Q: The target is the putative electron transfer 4Fe-S subunit of a nitrite reductase from a Syntrophomonadaceae bacterium: MKVISIPEYCLGCGLCEIYCAAQHDGYDGNVLKAYKRGQPAPRSGLIKFSHISWLNTCMNCNDAPCLNACISGAVRRDENGIIYIDENRCVQCYTCVMVCPYGHAQPSGKSGRIIKCDLCRDSSGSPACVSHCPNGALKLLQGGAEQ

The starting design is a 77-residue minibinder: PPKKKKKEAHLNFLQEVIQQAEEDEEDDPEEDRKALILIIRAMIRILKRYDPEVLDEIEDKLDDEHRELFRMVRRQQ

The predicted pose of the binder on its target:
């Protein structure tokens, strides 16, 4: 599973980042609540090059450098193939940040906790970035039909 | 990407968040105001870097109360 961008439809508005930030850490997609409680951080980044833009989301690589490099076993793959970080096991060595060729894992906030796109695996429905794109520039490519 | 659709997307987003703040009657209005400031700041950071002229158009379309808030955040950037 992964989210892909269709740059021809991307407005470059960055709303996907804002809604991504609001979908995690218990805010349940409520932007106002997320910003009342703290400084929510997006787990995907809008990339702009000239007049073209797209969202940099985790590719869930088959031979994932972040998974292979994690010394504590905190970087894991779930039963749906989604790569995520178990914060209870993470020791903040930042190796996953350094080895990802796409920059999907990043330190966040004053704590330096490592966050990355997890396709909103803990939420029901589509990823927040897909659901809130105002011009349909993002699509979820599912890995299979079994549910 | 067309600047007109980008402006509309940001206006719709801001108006929805403003409506949520107005309907949030059980909370402290000062905390809602602080959250709106942070949300506007995040949006301006994105637009200022890439599309600063869209900021003027968004500002002109806001009501008087929220236009002044938007201006205040822009001056801080």
């Amino acid at each position: 599973m992964k989210v892909i961008s269709i740059p021809e439809y991307c407005l470059g508005c960055g709303l996907c980042e804002i809604y991504c930030a609001a979908q995690h850490d218990g805010y349940d997609g409520n932007v106002l609540k997320a910003y009342k409680r703290g400084q929510p951080a997006p787990r995907s980044g809008l990339i702009k090059f000239s007049h073209i833009s797209w969202l940099n989301t985790c590719m869930n690589c088959n031979d994932a450098p972040c998974l292979n490099a994690c010394i504590s076993g905190a970087v894991r793959r779930d039963e749906n193939g989604i790569i995520y970080i178990d914060e209870n096991r993470c020791v903040q060595c930042y190796t996953c940040v350094m080895v990802c060729p796409y920059g999907h894992a990043q330190p966040s906030g004053k704590s330096g906790r490592i966050i990355k796109c997890d396709l909103c695996r803990d939420s029901s429905g589509s990823p927040a970035c897909v659901s809130h794109c105002p011009n349909g520039a993002l699509k979820l490519l599912q890995g299979g039909a079994e549910q | 990407p067309p600047k007109k659709k980008k402006k509309e997307a940001h206006l719709n987003f801001l108006q929805e968040v403003i409506q949520q703040a107005e309907e949030d009657e059980e909370d402290d209005p000062e905390e809602d105001r602080k959250a709106l400031i942070l949300i506007i700041r995040a949006m301006i950071r994105i637009l200022k870097r890439y599309d600063p002229e869209v900021l003027d158009e968004i500002e002109d379309k806001l009501d008087d109360e929220h236009r002044e808030l938007f201006r205040m955040v822009r001056r801080q950037q």

How does it sit on the target?

A: Its first helix lies along target L11, C13, L15, I18, Y19, V31 and L32. Its second helix covers target Y35, and binder D24, D27 and D32 form salt bridges with target K36. All structures and binding outcomes here are computed, reflecting the quality of a predicted interface with no experiment behind them.

Q: The first trial changes K to M at position 6 and F to L at position 13. What happens?

A: Binder K6 hydrogen-bonds to the target's L11 backbone, touches C13 and lies near K48, while F13 rests on target L15, I18, Y19 and V31. The variant is predicted to bind more tightly and becomes the template, the design that further substitutions build on. M6 touches target L11 and C13, L13 keeps all four partners, and binder E16 gains a hydrogen bond to target Y19. Less charge repulsion or a better leucine fit could be responsible.

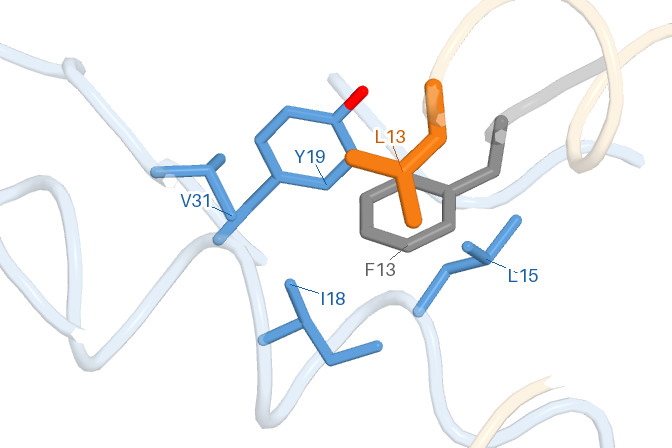
F to L at position 13, with the old side chain gray, the new one orange, and target L15, I18, Y19 and V31 blue. In every panel, a dashed line is a polar contact in that particular model; only those that persist from model to model count as bonds in the text.

Q: What about Q to M at position 20?

A: Q20 touches target L32 and hydrogen-bonds to its backbone. With methionine, the design is predicted to bind more weakly. M20 still meets L32, but its side chain cannot donate that hydrogen bond, a likely cause. The bond from binder E16 to target Y19 also goes.

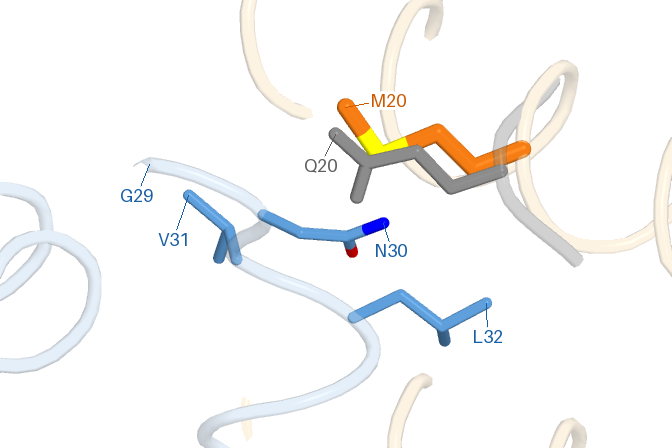
Q to M at position 20, beside target N30, V31 and L32.

Q: And L to F at position 13 with A to Q at position 35?

A: L13 occupies the hydrophobic patch around target I18, and A35 lies against target Y35 and K36. This pair is predicted to bind much more weakly. F13 misses target V31, Q35 only grazes the surface, and binder I39 loses target V31 and Y35. The larger side chains may keep the helices from settling.

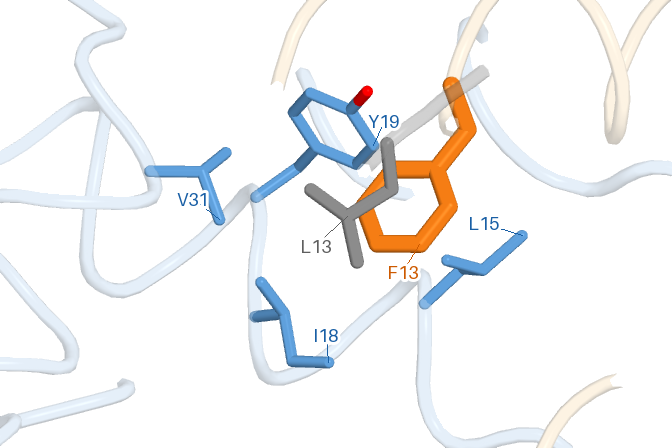
L to F at position 13, among target L15, I18, Y19 and V31.

Q: How do V to I at position 17 and Q to F at position 20 fare?

A: V17 contacts target V31 and L32, next to Q20's backbone hydrogen bond. The prediction is much weaker binding. I17 keeps both partners, and F20 lies against target N30 and L32. Losing the hydrogen bond plausibly hurts, though added bulk at either position may contribute.

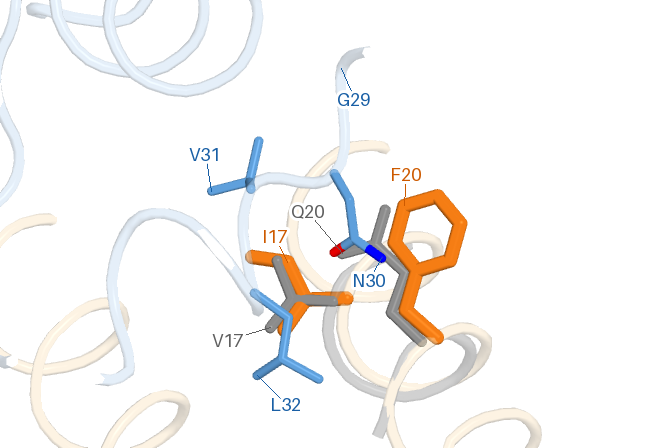
V to I at position 17 and Q to F at position 20, near target N30, V31 and L32.

Q: What does D to F at position 32 do?

A: Binder D32 forms a salt bridge with target K36. The substituted design is predicted to bind far more weakly. F32 reaches target L32, but the salt bridge disappears, as does binder Q20's hydrogen bond. A nonpolar contact seems a poor exchange for those polar links.

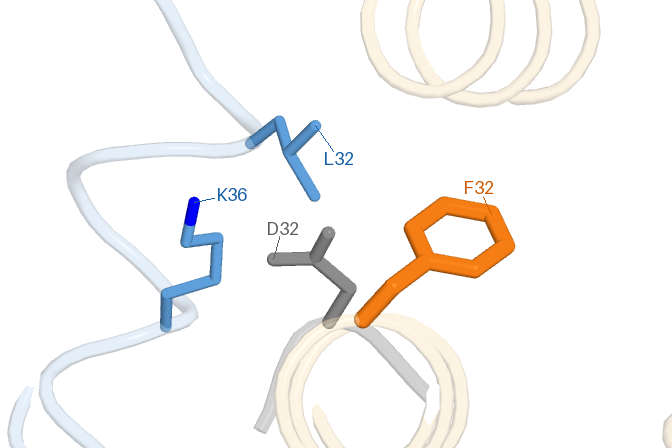
D to F at position 32, with target L32 and K36.

Q: Suppose the substitutions are M to V at position 6 and A to V at position 21?

A: M6 rests on target L11 and C13, while A21 just brushes target L32. Predicted binding weakens. Both valines contact those same partners, yet binder E16 and Q20 lose their hydrogen bonds. Valine branches close to the backbone, which may disturb how this helix sits.

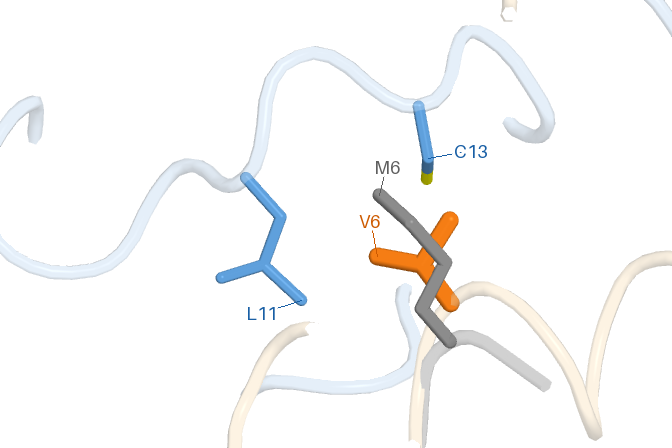
M to V at position 6, beside target L11 and C13.

Q: What comes of A to V at position 21, D to P at 24, L to F at 38 and I to T at 39?

A: A21 skims target L32, D24 pairs with target K36, L38 touches target G38, and I39 meets target V31 and Y35. The combination is predicted to bind much more weakly. It has no reliably modelled placement, so contacts cannot explain the result. Giving up both a salt bridge and a hydrophobic side chain is one possible cause.

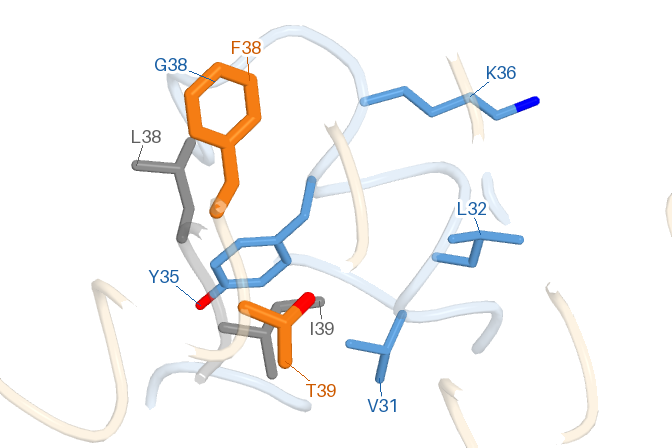
L to F at position 38 and I to T at position 39, with target V31, Y35 and G38.

Q: And M to R at position 6, A to S at 21, L to F at 36 and R to L at 49?

A: M6 contacts target L11 and C13. A21 and R49 lightly touch target L32 and K48 respectively, and L36 has no steady partner. Here the design is predicted to bind more weakly. R6 hydrogen-bonds to the target's L11 backbone but leaves C13, L49 settles against target K48, and S21 and F36 add no contacts. Restoring positive charge at position 6 may hurt, but this trial does not isolate it.

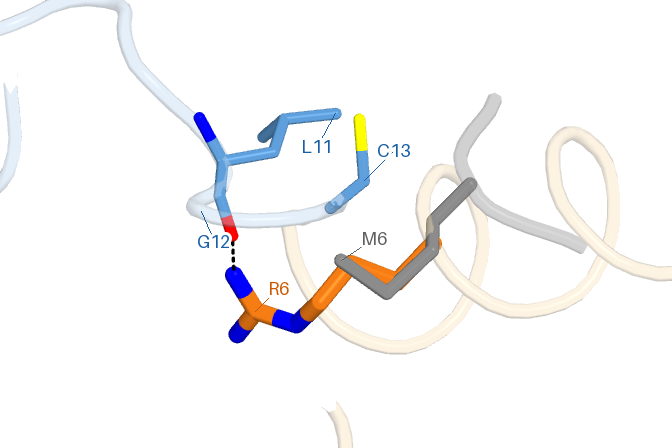
M to R at position 6, near target L11, G12 and C13.

Q: What about H to Y at position 10 and L to A at position 13?

A: Both old residues touch target L15, and L13 also reaches target I18, Y19 and V31. Weaker binding is predicted. Y10 gains a hydrogen bond to the target's C13 backbone, but A13 retains only target Y19. Alanine probably leaves too much of the hydrophobic patch uncovered.

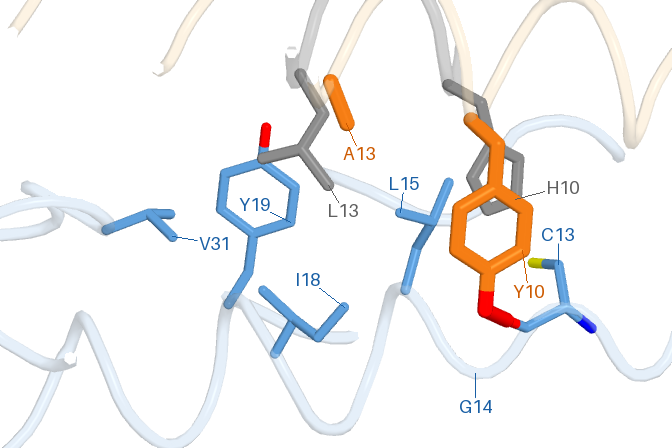
H to Y at position 10 and L to A at position 13, with target C13, L15, I18, Y19 and V31.

Q: How about Q to V at position 20 with D to S at position 32?

A: Q20 bonds to the target's L32 backbone, and D32 pairs with target K36. This variant is predicted to bind more weakly, so the template is still the first trial's design. V20 touches L32 without the bond, and S32 hardly reaches K36. The two missing polar links are the likely cost.

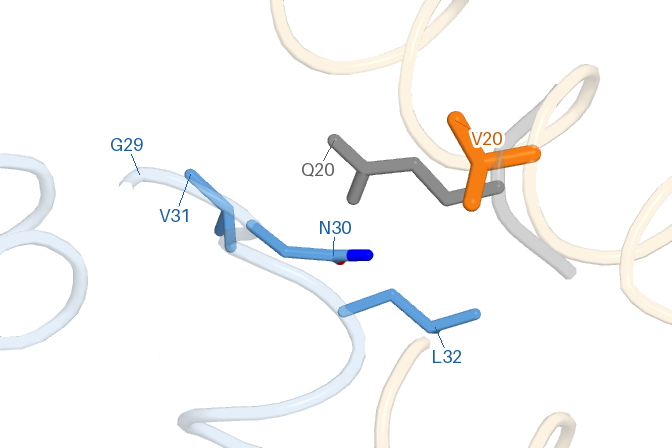
Q to V at position 20, beside target N30, V31 and L32.

Q: What happens with Y to I at position 50?

A: In the template, Y50 leans on target L11. The isoleucine version is predicted to bind more tightly and is carried forward. I50 sits against target G12 and C13 instead, suggesting that a compact aliphatic side chain fits this loop better than an aromatic ring.

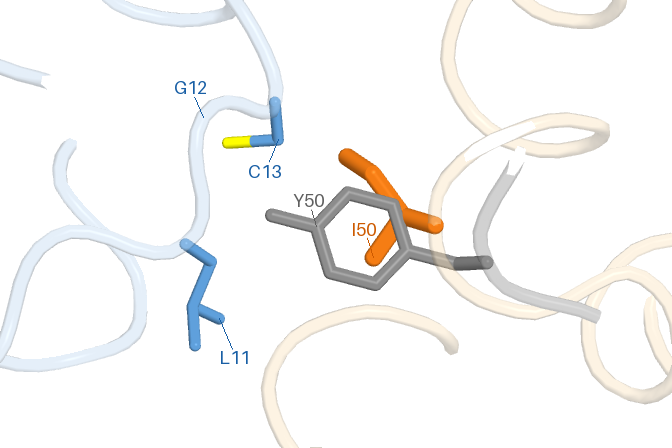
Y to I at position 50, with target L11, G12 and C13.

Q: And D to N at position 32, A to L at 42 and E to F at 57?

A: D32 has its salt bridge to target K36, while A42 and E57 make no lasting contact. Together the substitutions give tighter predicted binding, and all three join the template. N32 hydrogen-bonds to target K36 and touches target L32, L42 reaches target I18 and Y35, and F57 stays off the interface. The gain may come from extra hydrophobic coverage with a polar link to K36 preserved.

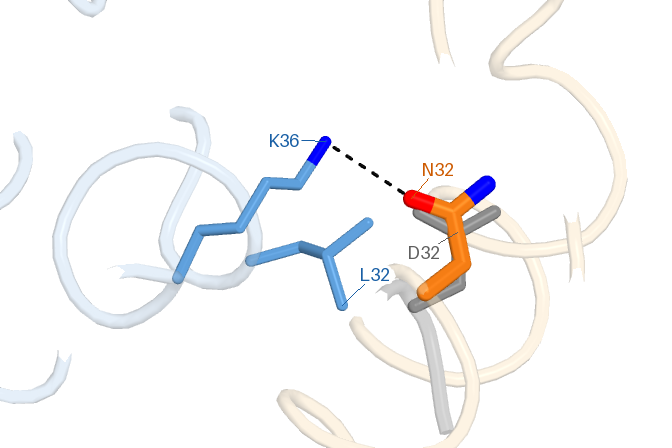
D to N at position 32, beside target L32 and K36.

Q: What follows from A to V at position 9, L to M at 13, A to W at 35 and L to M at 38?

A: A9 grazes target L15 and P134, and L13 contacts target I18, Y19 and V31. A35 meets target L32 and K36, and L38 meets target Y35. The design is predicted to bind far more weakly. V9 makes firmer contact, M38 keeps its partner and new salt bridges appear, but M13 loses target I18 and V31, and W35 shifts to target K36 and R37. Binder I39 also loses V31, so poorer central packing may outweigh the gains.

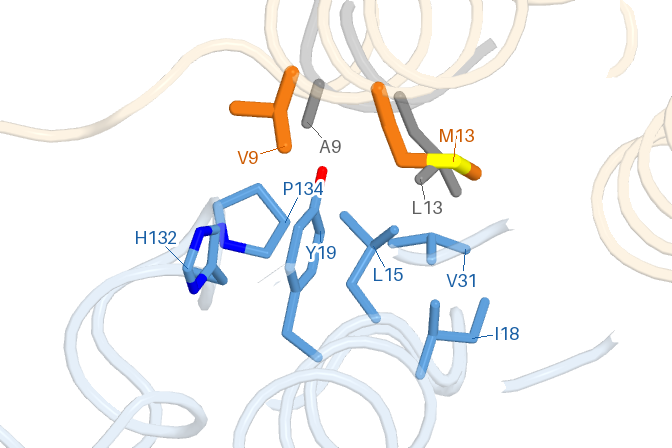
A to V at position 9 and L to M at position 13, with target L15, I18, Y19, V31 and P134.

Q: What does L to E at position 38 do alone?

A: L38 lies against target Y35. Predicted binding is about the same, and the template keeps leucine. E38 has no steady target contact, which suggests this position contributes little.

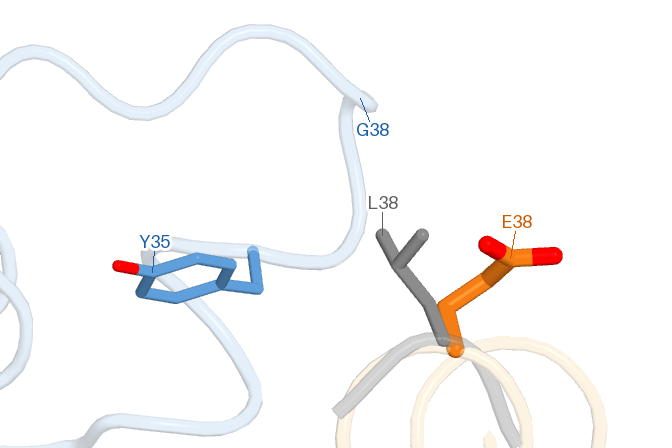
L to E at position 38, near target Y35 and G38.

Q: How do L to F at position 13, E to D at 31 and I to Y at 50 fare?

A: L13 covers target I18, Y19 and V31, E31 brushes target K36, and I50 touches target C13. The result is much weaker predicted binding. F13 keeps those partners and adds target L15, D31 still brushes K36, and Y50 moves to target L11. Binder P2 and K5 lose target N135 and P134. The contacts explain this only partly, though both aromatic rings reverse substitutions from earlier gains.

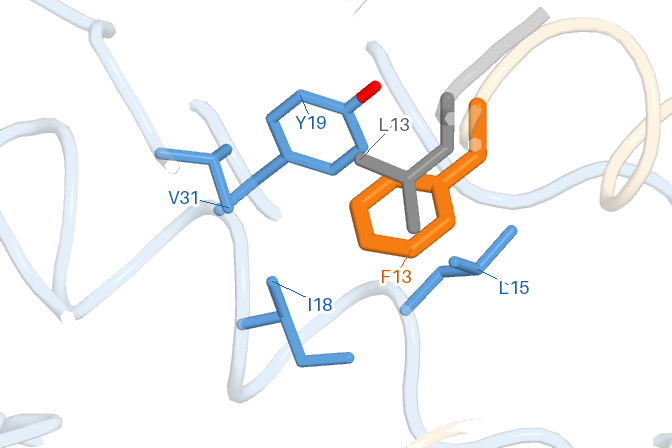
L to F at position 13, against target L15, I18, Y19 and V31.

Q: What about K to A at position 7, E to M at 31, M to V at 43 and E to Q at 59?

A: Only E31 has even a light contact, with target K36. This design is predicted to bind more tightly and becomes the template. M31 lies against K36, while the other three have no steady partner. Binder M6 regains target C13, H10 hydrogen-bonds to that residue's backbone, and L13 recovers target L15. Methionine may suit lysine's hydrocarbon stem, but the credit cannot be divided among the four.

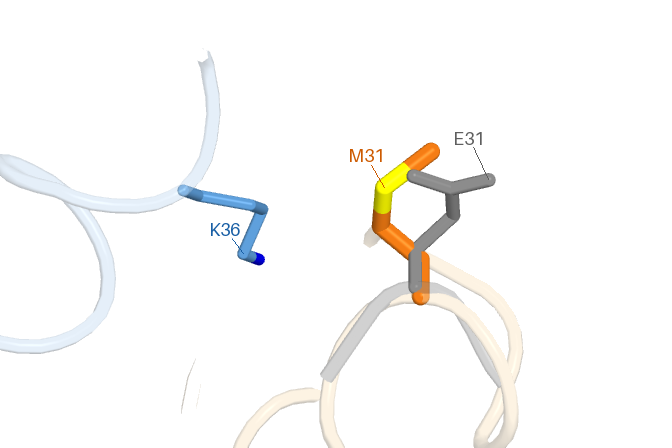
E to M at position 31, beside target K36.

Q: And M to H at position 6?

A: M6 spans target L11 and C13. With histidine, the design is predicted to bind more weakly. H6 keeps only L11, binder H10 loses its hydrogen bond, and binder P2 leaves target L11 and N135. A flexible nonpolar chain probably follows this loop better than a polar ring.

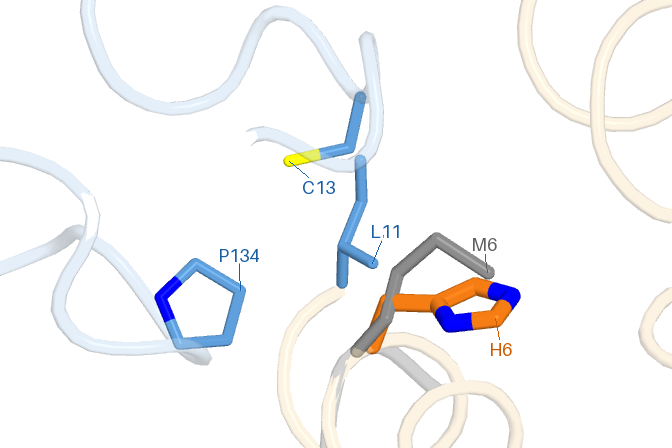
M to H at position 6, with target L11, C13 and P134.

Q: Which design is best overall?

A: It is the current template, predicted to bind much more tightly than the start, with a confidently modelled interface. It carries M6, A7, L13, M31, N32, L42, V43, I50, F57 and Q59: PPKKKMAEAHLNLLQEVIQQAEEDEEDDPEMNRKALILIIRLVIRILKRIDPEVLDFIQDKLDDEHRELFRMVRRQQ

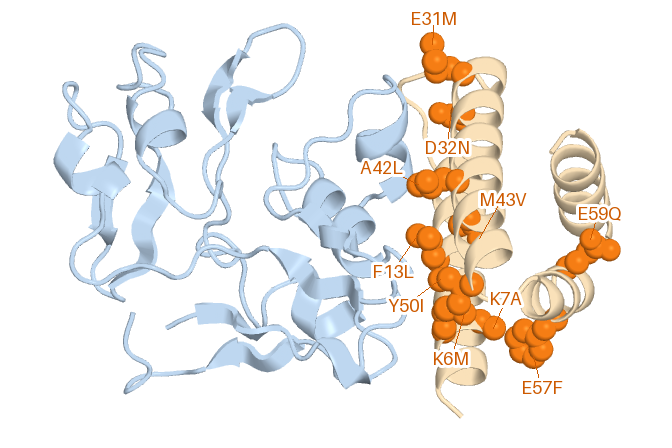
The final complex, with the target pale blue, the binder pale orange and the side chains that differ from the start as orange spheres.

Q: What does this target want from a binder?

A: The predictions favor aliphatic side chains of moderate size on its hydrophobic surface. Binder M6 and I50 cover the target's L11 to C13 loop, and L13 fills the patch of target L15, I18, Y19 and V31. Binder V17, I39 and L42 extend that coverage toward target L32 and Y35.

They also favor specific polar links: glutamine at position 20 for the target's L32 backbone, and asparagine or aspartate at 32 for target K36, which binder D24, D27 and M31 also surround. Position 38 appears tolerant.

The predictions argue against nonpolar residues at 20 or 32, replacing methionine at 6 with a charged, polar or short branched residue, and tyrosine at 50. Replacing leucine at 13 or enlarging alanine at 35 also looks unfavorable, although that evidence comes only from combined substitutions.